# Fitting an antibody to YabP

Let's begin with a phenylalanine. It sits on a strand of YabP, a sporulation protein from Bacillota, and it is the only aromatic residue in the site our antibody Fv faces. Around it lie aliphatic side chains, polar and charged groups, and stretches of accessible backbone.

Here is the target: MNDDLANLGQNIILEDRSKLSISGVEQVDNFNENTISLGTVRGGITIKGEDLNISKLNLEDGNVIIDGTINSITYINKEATGGKGGGFLGKMFK

And here is our starting design: VH: QVQLVQSGSELKKPGASVKVSCKASGYTFTTSILNWVRQAPGQGLEWMGWIIVKTAKPTYAQGFTGRFVFSLDTSVSTAYLQISSLKAEDTAVYYCARDLPDKDDNPHDLGIMDVWGQGTTVTVSS VL: DIQMTQSPSTLSASVGDRVTITCRASQSIKGWLAWYQQKPGKAPKLLIYKASTLQSGVPSRFSGSGSGTEFTLTISSLQPDDFATYYCQQTYQSPATFGQGTKLEIK

Co-folded model of the target and the binder:
């Protein structure tokens, strides 16, 4: 059973635009200096910035600590073929 | 004490599937991240991705997003790597490895691997 | 992806020698570097993480240093057990990438 589902919310705390804490993280999809992509209990989150680094992941509450200059924090919809113009996956043509 | 024990070597034909197991003991399995690493014959180490055991959510490195599947059975403290539609280029030793835990409050420094399984050789030949 | 380049590719040395292996990153990884030892037919073993922190159980003759783009692994007095292949790894960004390895051979 995933204890993150028992938490009653998600917190995002940004300090001085340079230290970002996000709770409820379930998956770390990709990270580099400019972009960090996370799967969370409230949907995907993309963080854009400069000199970004994931400094810690706490598995008890799914808390990720990100250092660097934060430019944006964006929730993204899960992959949605019906809501975004109806494109086909390439493997579906074969 | 802390241990990852992998299943034995596999000899397969192209197009077959293989499922490598990695059984953990000596620590709390559900508070860990498991990495999978490939080493082709005579080559170095290649990170394939990881799985967060608590959430069962895998992340795959680019190049491993199709035929490779990470999964878990927490009732027996075991992680699995399944490779489908095997190709000759899949011939390698496959390792599972535990992400290094921090002793103070269970934070993890992603990608640092302190305990490794012994490796499973998968050979794909016609 | 961050490329990790080790030098030398092969190093011959005698027991008792001081040995230095270099790892260079294609961009700054700050201090997010680990070193592993691998003997033939065996799994890698973590030696050092965060550039200079020695893993528990690793002999003190091993040390690491560096930051940014250039890192070194030093063995202060080489022992017979130290002949192996050594890999550096960055964990600053995904995918975590390894150097190509340095094979340390007996003279």
């Amino acid at each position: 059973m995933n204890d993150d589902l028992a938490n009653l919310g998600q917190n995002i705390i940004l300090e001085d635009r340079s230290k970002l804490s996000i709770s409820g993280v379930e998956q770390v999809d990709n990270f580099n200096e400019n972009t960090i992509s996370l799967g969370t209990v409230r949907g995907g989150i993309t963080i854009k910035g400069e000199d970004l680094n994931i400094s810690k992941l706490n598995l008890e509450d799914g808390n990720v600590i990100i250092d660097g200059t934060i430019n944006s924090i964006t929730y993204i919809n899960k992959e949605a073929t019906g809501g975004k113009g109806g494109g086909f996956l390439g493997k579906m043509f074969k | 004490q802390v241990q990852l024990v992998q299943s034995g070597s596999e000899l397969k034909k192209p197009g077959a599937s293989v499922k490598v197991s990695c059984k953990a003991s000596g620590y709390t399995f559900t508070t860990s991240i498991l990495n999978w690493v490939r080493q082709a014959p005579g080559q170095g180490l290649e990170w394939m991705g990881w799985i967060i055991v608590k959430t069962a959510k895998p992340t795959y490195a680019q190049g491993f997003t199709g035929r490779f599947v990470f999964s878990l059975d927490t009732s027996v403290s075991t992680a699995y790597l399944q490779i489908s539609s095997l190709k000759a280029e899949d011939t390698a030793v496959y390792y599972c490895a535990r992400d290094l835990p921090d002793k103070d409050d269970n934070p993890h420094d992603l990608g640092i691997m302190d305990v490794w399984g012994q490796g499973t050789t998968v050979t794909v030949s016609s | 992806d961050i490329q990790m380049t080790q030098s030398p590719s092969t190093l011959s040395a005698s027991v008792g020698d001081r040995v230095t292996i270099t790892c260079r990153a294609s961009q700054s990884i700050k201090g997010w570097l680990a070193w592993y030892q691998q003997k033939p037919g065996k799994a890698p073993k973590l030696l050092i993480y965060k550039a200079s922190t020695l893993q528990s159980g690793v002999p003190s003759r091993f040390s690491g240093s560096g930051s940014g783009t250039e890192f070194t692994l030093t063995i202060s007095s080489l022992q017979p057990d130290d002949f192996a292949t050594y890999y550096c790894q960055q964990t600053y960004q995904s995918p975590a990438t390894f150097g190509q390895g340095t094979k340390l051979e007996i003279k």

Nothing here is measured: structures and binding effects alike are computational predictions. Numbering runs sequentially along each chain, with no antibody scheme. Binder positions are marked VH or VL, and unmarked residues belong to YabP.

At the start, VH CDR2 lies along the target's Glu26 to Asp29, VH CDR3 covers Ile54 to Leu59, and VL CDR3 meets our phenylalanine, Phe31. Each candidate is made from the running best and compared with it, and its mutations carry forward only if it comes out ahead.

## VL p.Gln93Glu

We first swap an amide for an acid in VL CDR3, and predicted affinity falls. The glutamine rests against the target's Phe31 and Asn32, whereas the glutamate keeps only Asn32. Next door, VL Tyr92 gains a hydrogen bond to Glu33 but stops packing against Asn53. Since the shape hardly changes, the likely cost is the negative charge, placed near an already acidic stretch of target.

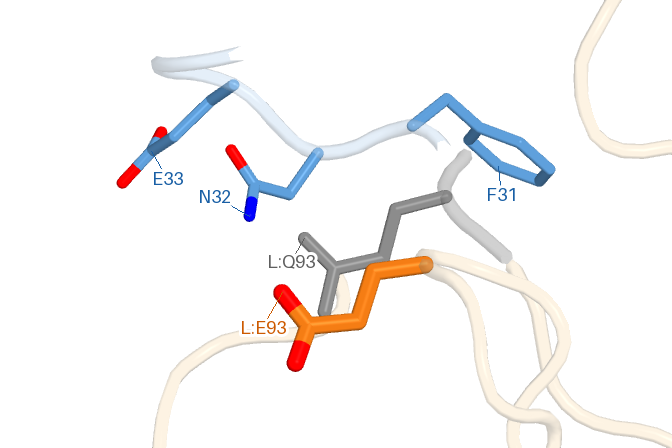
VL p.Gln93Glu, with the old side chain in gray, the new one in orange, and target Phe31, Asn32 and Glu33 in blue. Only one of the repeated predictions is pictured each time, with dashes for its possible hydrogen bonds; the text goes by what most predictions agree on, which may be fewer bonds.

## VH p.Lys57Val and VL p.Gln93His

With histidine at that same position and valine at VH 57, predicted affinity falls sharply. The original lysine lies against Glu26 and Gln27, and the glutamine against Phe31 and Asn32. This candidate cannot be placed reliably on YabP, so we have no new contacts to read and cannot divide the blame.

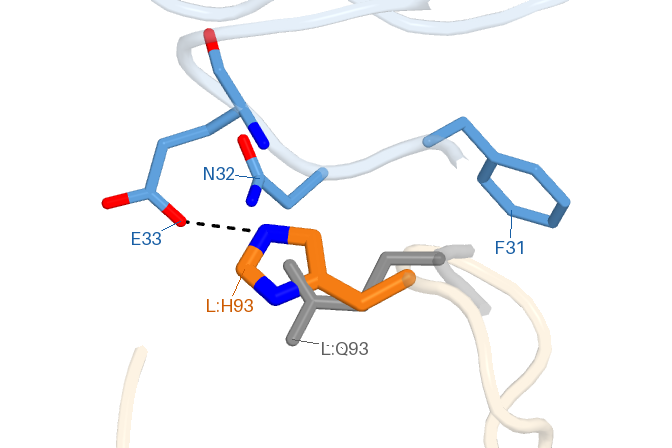
VL p.Gln93His beside target Phe31, Asn32 and Glu33.

## VH p.Leu110Val

Now we shorten a VH CDR3 leucine to valine. The fall in predicted affinity is large. Leucine reaches a hydrophobic cluster formed by the target's Val28, Ile54 and Leu57; with valine, no dependable binding arrangement emerges. A reasonable inference is that a shorter side chain, branching right beside the backbone, cannot fill that space.

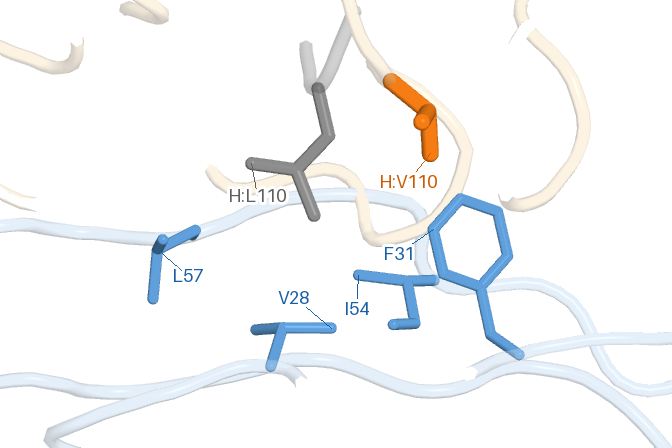
VH p.Leu110Val laid onto the earlier design's pose, with target Val28, Phe31, Ile54 and Leu57.

## VH p.Asp109Asn and VL p.Ser94Met

This candidate neutralizes an aspartate in VH CDR3 and puts methionine in VL CDR3, and predicted affinity rises. VH 109 gives up its salt bridge to Lys56. At VL 94, the serine's side-chain hydrogen bonds go, but the backbone bond to Phe31 stays, and methionine spreads across Asp29, Asn30 and Phe31.

Broader packing may outweigh the lost polar contacts, though the binder also shifts and neither mutation is tested alone. Both enter the running best.

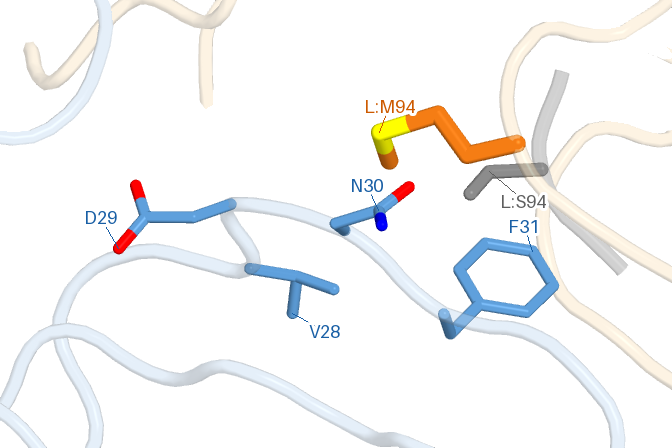
VL p.Ser94Met along target Val28, Asp29, Asn30 and Phe31.

## VH p.Thr31Asn and VH p.Gly111Leu

Next come asparagine in VH CDR1 and leucine in VH CDR3. Predicted affinity rises, and we keep both. The asparagine only grazes Leu59 and Glu60, much as threonine grazes Leu59. The leucine reaches Phe31, where glycine offers no lasting contact. Elsewhere, VH Thr59 gains a hydrogen bond to Asp29, and VH Leu110 leaves Leu57. Covering the aromatic ring is a plausible benefit, but the pair shares the credit.

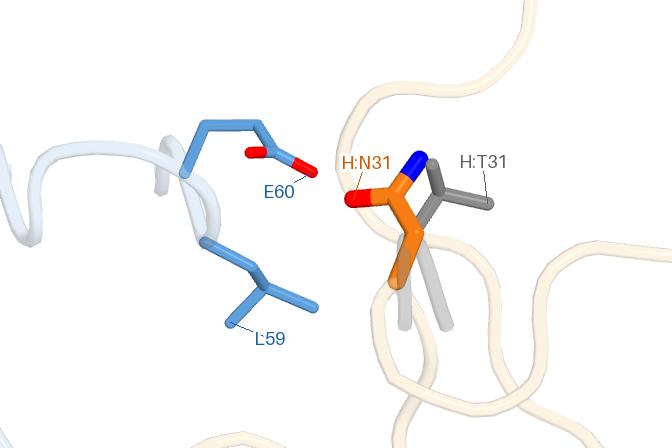
VH p.Thr31Asn near target Leu59 and Glu60.

## VH p.Ser32Thr and VH p.Ile52Arg

Put threonine in VH CDR1 and arginine in VH CDR2, and predicted affinity falls steeply. The threonine loses serine's faint touch on Leu59. Arginine trades isoleucine's packing against Gln27 for contact with Leu59 and hydrogen bonds to the Glu26 and Leu59 backbones. Meanwhile the binder moves, and VH Lys54 and VH Thr55 lose their own bonds to target backbone. The long side chain may be displacing its neighbors.

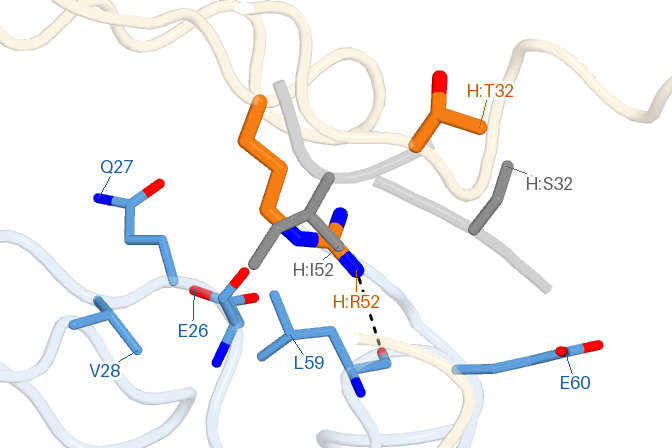
VH p.Ile52Arg and VH p.Ser32Thr with target Glu26, Gln27, Val28, Leu59 and Glu60.

## VH p.Asn31Thr and VL p.Gln93Tyr

Here we restore threonine at VH 31 and try tyrosine at VL 93. Predicted affinity falls a long way. The threonine skims the same target residues as the asparagine. Tyrosine keeps the Asn32 contact and adds packing and a hydrogen bond with Glu33, while VL Tyr92 loses its bond to that glutamate and VH Thr59 its bond to Asp29. These exchanges do not readily explain so large a loss.

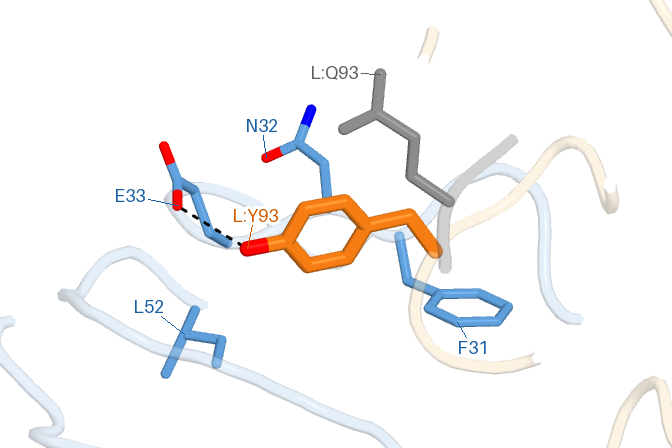
VL p.Gln93Tyr among target Phe31, Asn32, Glu33 and Leu52.

## VH p.Pro58Gln and VH p.His108Arg

Glutamine in VH CDR2 and arginine in VH CDR3 leave predicted affinity about level. The glutamine's backbone bonds to Gln27, which proline only brushes. Arginine keeps histidine's contact with Ile54 and adds Phe31, Ser55 and a hydrogen bond to Asn53, while VH Lys54 loses its bond to the Glu60 backbone. Notice that extra contacts need not add up to a gain. The running best stands.

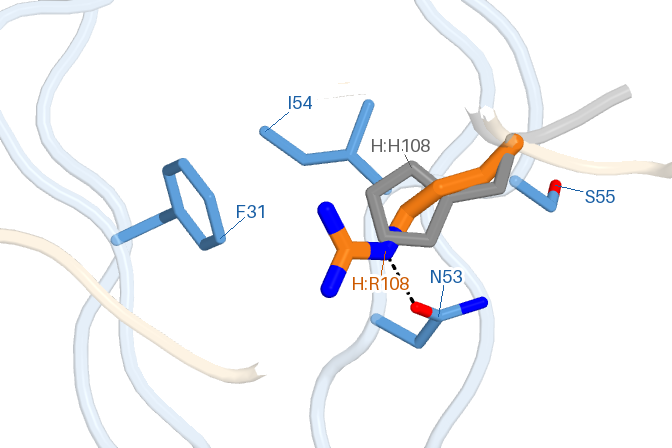
VH p.His108Arg with target Phe31, Asn53, Ile54 and Ser55.

## VH p.Leu110Phe and VL p.Lys30Phe

Two phenylalanines, one in VH CDR3 and one in VL CDR1, bring a large fall in predicted affinity. In the running best, VH Leu110 sits against Phe31 and Ile54; the ring keeps both and adds Leu57. At VL 30, a salt bridge to Asp51 gives way to a glancing contact. The lost charge pair, crowding in the hydrophobic cluster, or both could be responsible.

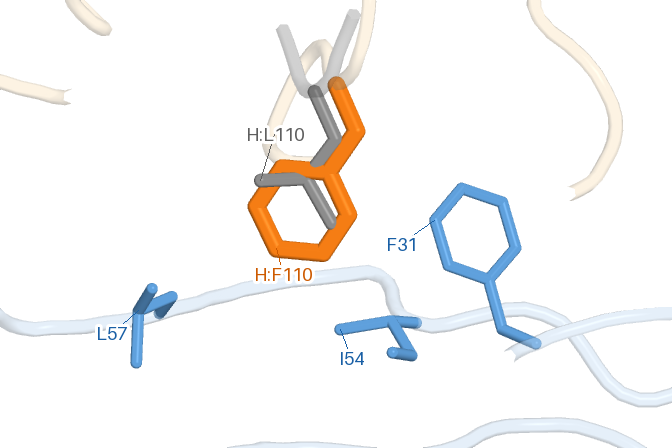
VH p.Leu110Phe against target Phe31, Ile54 and Leu57.

## VH p.Ile52Lys and VH p.Pro107Asn

We now place lysine at VH 52 and asparagine at VH 107, and predicted affinity falls heavily. Lysine leaves Gln27 for Leu57, Leu59 and the backbone of Val25. Asparagine gives up proline's packing against Ser55 and scarcely reaches Leu57 and Asn58. Both long, positive replacements at VH 52 thus accompany a shifted binder and a large loss. That suggests isoleucine fits better, although each comes with another mutation.

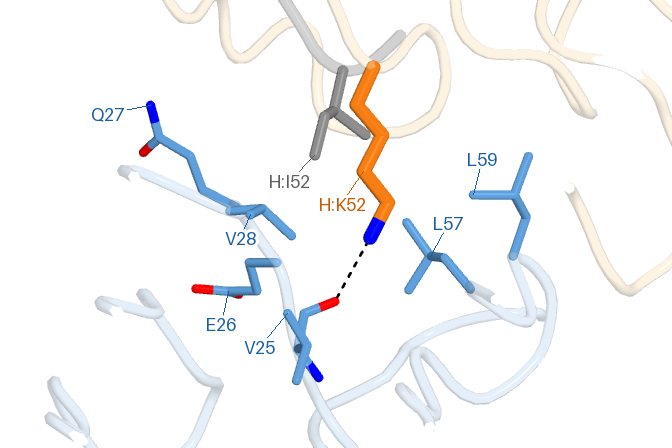
VH p.Ile52Lys with target Val25 to Val28, Leu57 and Leu59.

## VH p.Pro107Leu and VL p.Met94Gly

When VH 107 becomes leucine and VL 94 becomes glycine, predicted affinity falls. The leucine meets Asn58 instead of Ser55, and the binder repositions. Glycine preserves the backbone bond to Phe31 but has nothing to replace methionine's packing against Val28, Asn30 and Phe31. This fits a useful role for the methionine side chain, without isolating it.

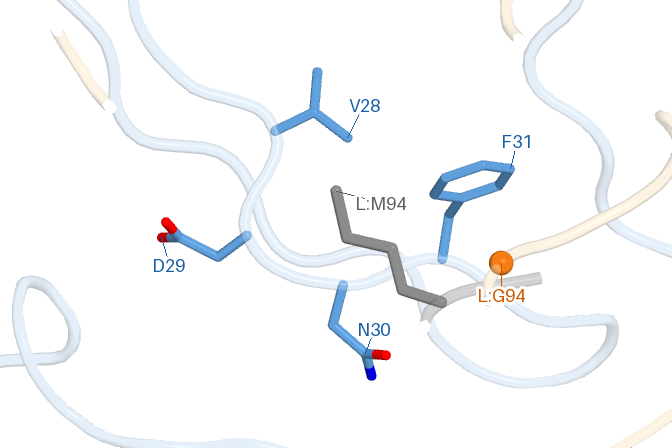
VL p.Met94Gly beside target Val28, Asp29, Asn30 and Phe31.

## VH p.His108Thr and VL p.Tyr92Asn

Replacing a ring in each CDR3 with a smaller polar side chain leaves predicted affinity essentially unchanged. At VH 108, threonine exchanges Ile54 for Ser55, Lys56 and a hydrogen bond to the Leu57 backbone. At VL 92, asparagine keeps the hydrogen bond to Glu33 without tyrosine's packing. Both positions may be tolerant, or the effects may cancel. Neither mutation is kept.

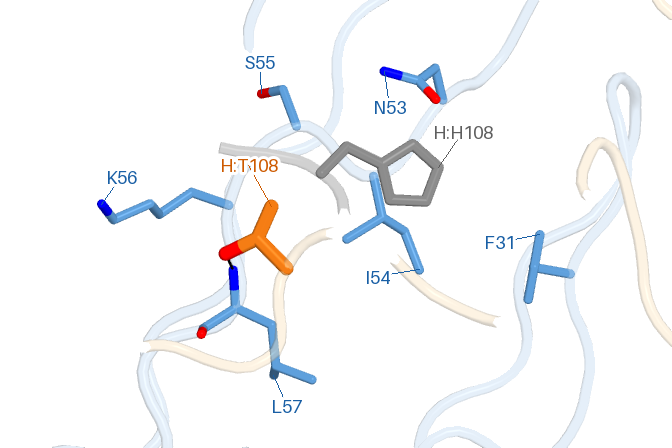
VH p.His108Thr with target Phe31 and Asn53 to Leu57.

## VH p.Ser32Pro and VH p.Leu110Gly

This candidate has proline at VH 32 and glycine at VH 110, and its predicted affinity falls sharply. Proline makes fuller contact with Leu59 than serine does. Glycine, however, surrenders Phe31 and Ile54 and only skims Leu57. New backbone hydrogen bonds nearby apparently cannot compensate. Given the valine result, the missing leucine is the likelier cause.

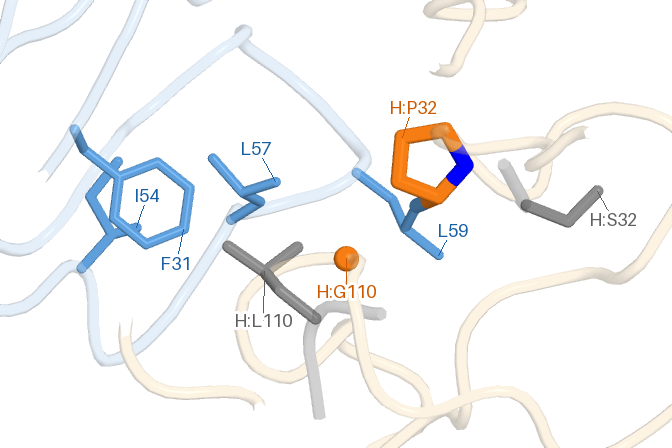
VH p.Leu110Gly and VH p.Ser32Pro with target Phe31, Ile54, Leu57 and Leu59.

## VH p.Thr55Leu

A single change in VH CDR2, threonine to leucine, makes predicted affinity fall steeply. Both side chains rest against Glu26, but only threonine has a hydroxyl to bond with its backbone. VH Lys57 gains a salt bridge to Glu26, while VH Thr59 loses its bond to Asp29. We can infer that the small hydroxyl side chain helps seat this loop in a way hydrophobic bulk cannot.

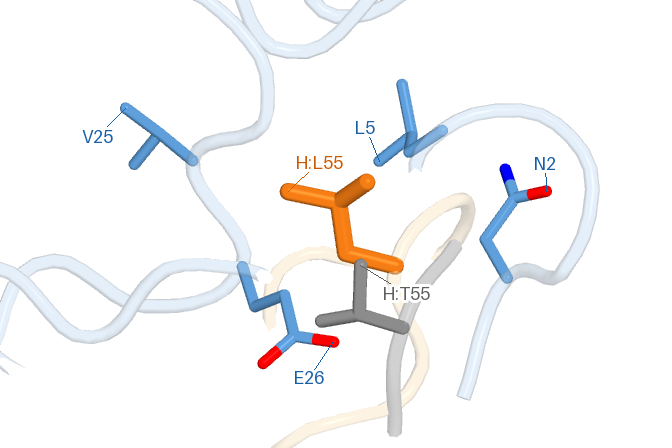
VH p.Thr55Leu near target Asn2, Leu5, Val25 and Glu26.

## VH p.Pro107Asp

With aspartate replacing proline at VH 107, predicted affinity rises. Proline lies against Ser55, whereas aspartate lies against Lys56 and hydrogen-bonds to Asn58. VH Ile33 and VH Ile52 also pick up Leu57, although VH His108 leaves Ile54.

An acid plausibly suits a spot between a lysine and an amide, even without a salt bridge. Freeing the loop from proline could help too, since the earlier asparagine and leucine each came with a second mutation that might mask a benefit. The aspartate joins the running best.

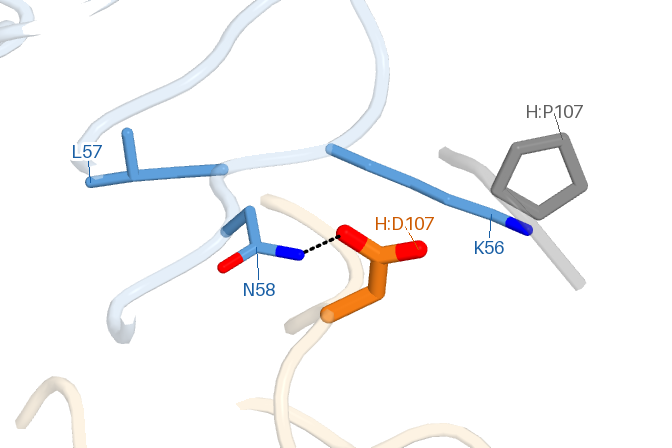
VH p.Pro107Asp, with the old binder laid onto the new pose, beside target Lys56, Leu57 and Asn58.

## VH p.His108Tyr and VL p.Lys50Leu

Tyrosine in VH CDR3 comes with leucine in VL CDR2, and predicted affinity falls. VH His108 now pairs its backbone with Leu57 and touches Leu59, and tyrosine does the same. The leucine removes a positive charge near Lys56, which we might expect to help. These local contacts don't explain the result; one possible cost lies farther off, where VH Trp50 loses hydrogen bonds to Gln27 and Val28.

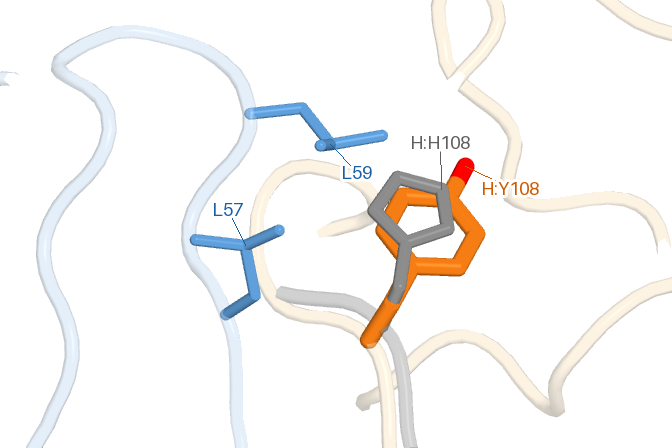
VH p.His108Tyr next to target Leu57 and Leu59.

## VH p.Asp102Lys and VH p.Leu111Asp

Within VH CDR3, we reverse one charge and turn a leucine into an acid. Predicted affinity falls far below the running best. VH 102 trades its salt bridge with Lys56 for a bond to the Ser55 backbone, though VH Asp107 takes up a bridge instead. VH 111 almost loses touch with Phe31. A positive charge near lysine and a carboxylate beside an aromatic ring both look unfavorable, and we cannot separate them.

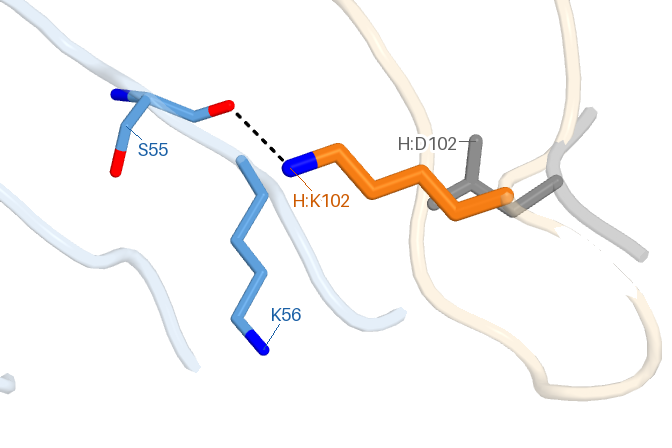
VH p.Asp102Lys beside target Ser55 and Lys56.

## What YabP asks of a binder

The overall best carries VH p.Thr31Asn, VH p.Pro107Asp, VH p.Asp109Asn, VH p.Gly111Leu and VL p.Ser94Met. Its predicted affinity is far above that of the start, and its interface is modelled with confidence.

Here is its sequence: VH: QVQLVQSGSELKKPGASVKVSCKASGYTFTNSILNWVRQAPGQGLEWMGWIIVKTAKPTYAQGFTGRFVFSLDTSVSTAYLQISSLKAEDTAVYYCARDLPDKDDNDHNLLIMDVWGQGTTVTVSS VL: DIQMTQSPSTLSASVGDRVTITCRASQSIKGWLAWYQQKPGKAPKLLIYKASTLQSGVPSRFSGSGSGTEFTLTISSLQPDDFATYYCQQTYQMPATFGQGTKLEIK

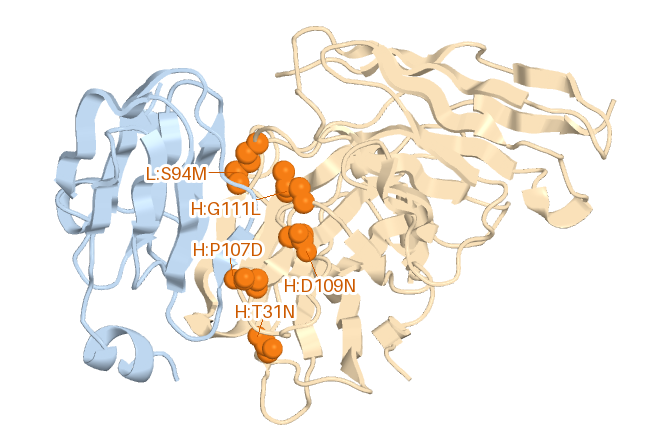
The whole final complex, with the target in pale blue, the binder in pale orange, and side chains that differ from the start as orange spheres.

So we return to Phe31. The predictions favor surrounding it with aliphatic side chains: leucines at VH 110 and VH 111, and methionine at VL 94. The evidence is firmest for VH Leu110, which also covers Ile54.

Around that core, they favor short, well-placed polar groups. VH Thr55 holds the Glu26 backbone, VH Asp102 pairs with Lys56, and VH Asp107 bonds to Asn58. VH 108, whose backbone meets Leu57, appears less particular about its side chain.

They disfavor shrinking VH Leu110, replacing VH Thr55 with leucine, or putting an acid at VL 93, where no candidate improves on glutamine. More tentatively, because the mutations come in pairs, they argue against long positive side chains at VH 52, a ring at VH 110, an acid at VH 111, and giving up the original charges at VL 30 or VH 102. Throughout, a new contact has to be weighed against the ones it displaces.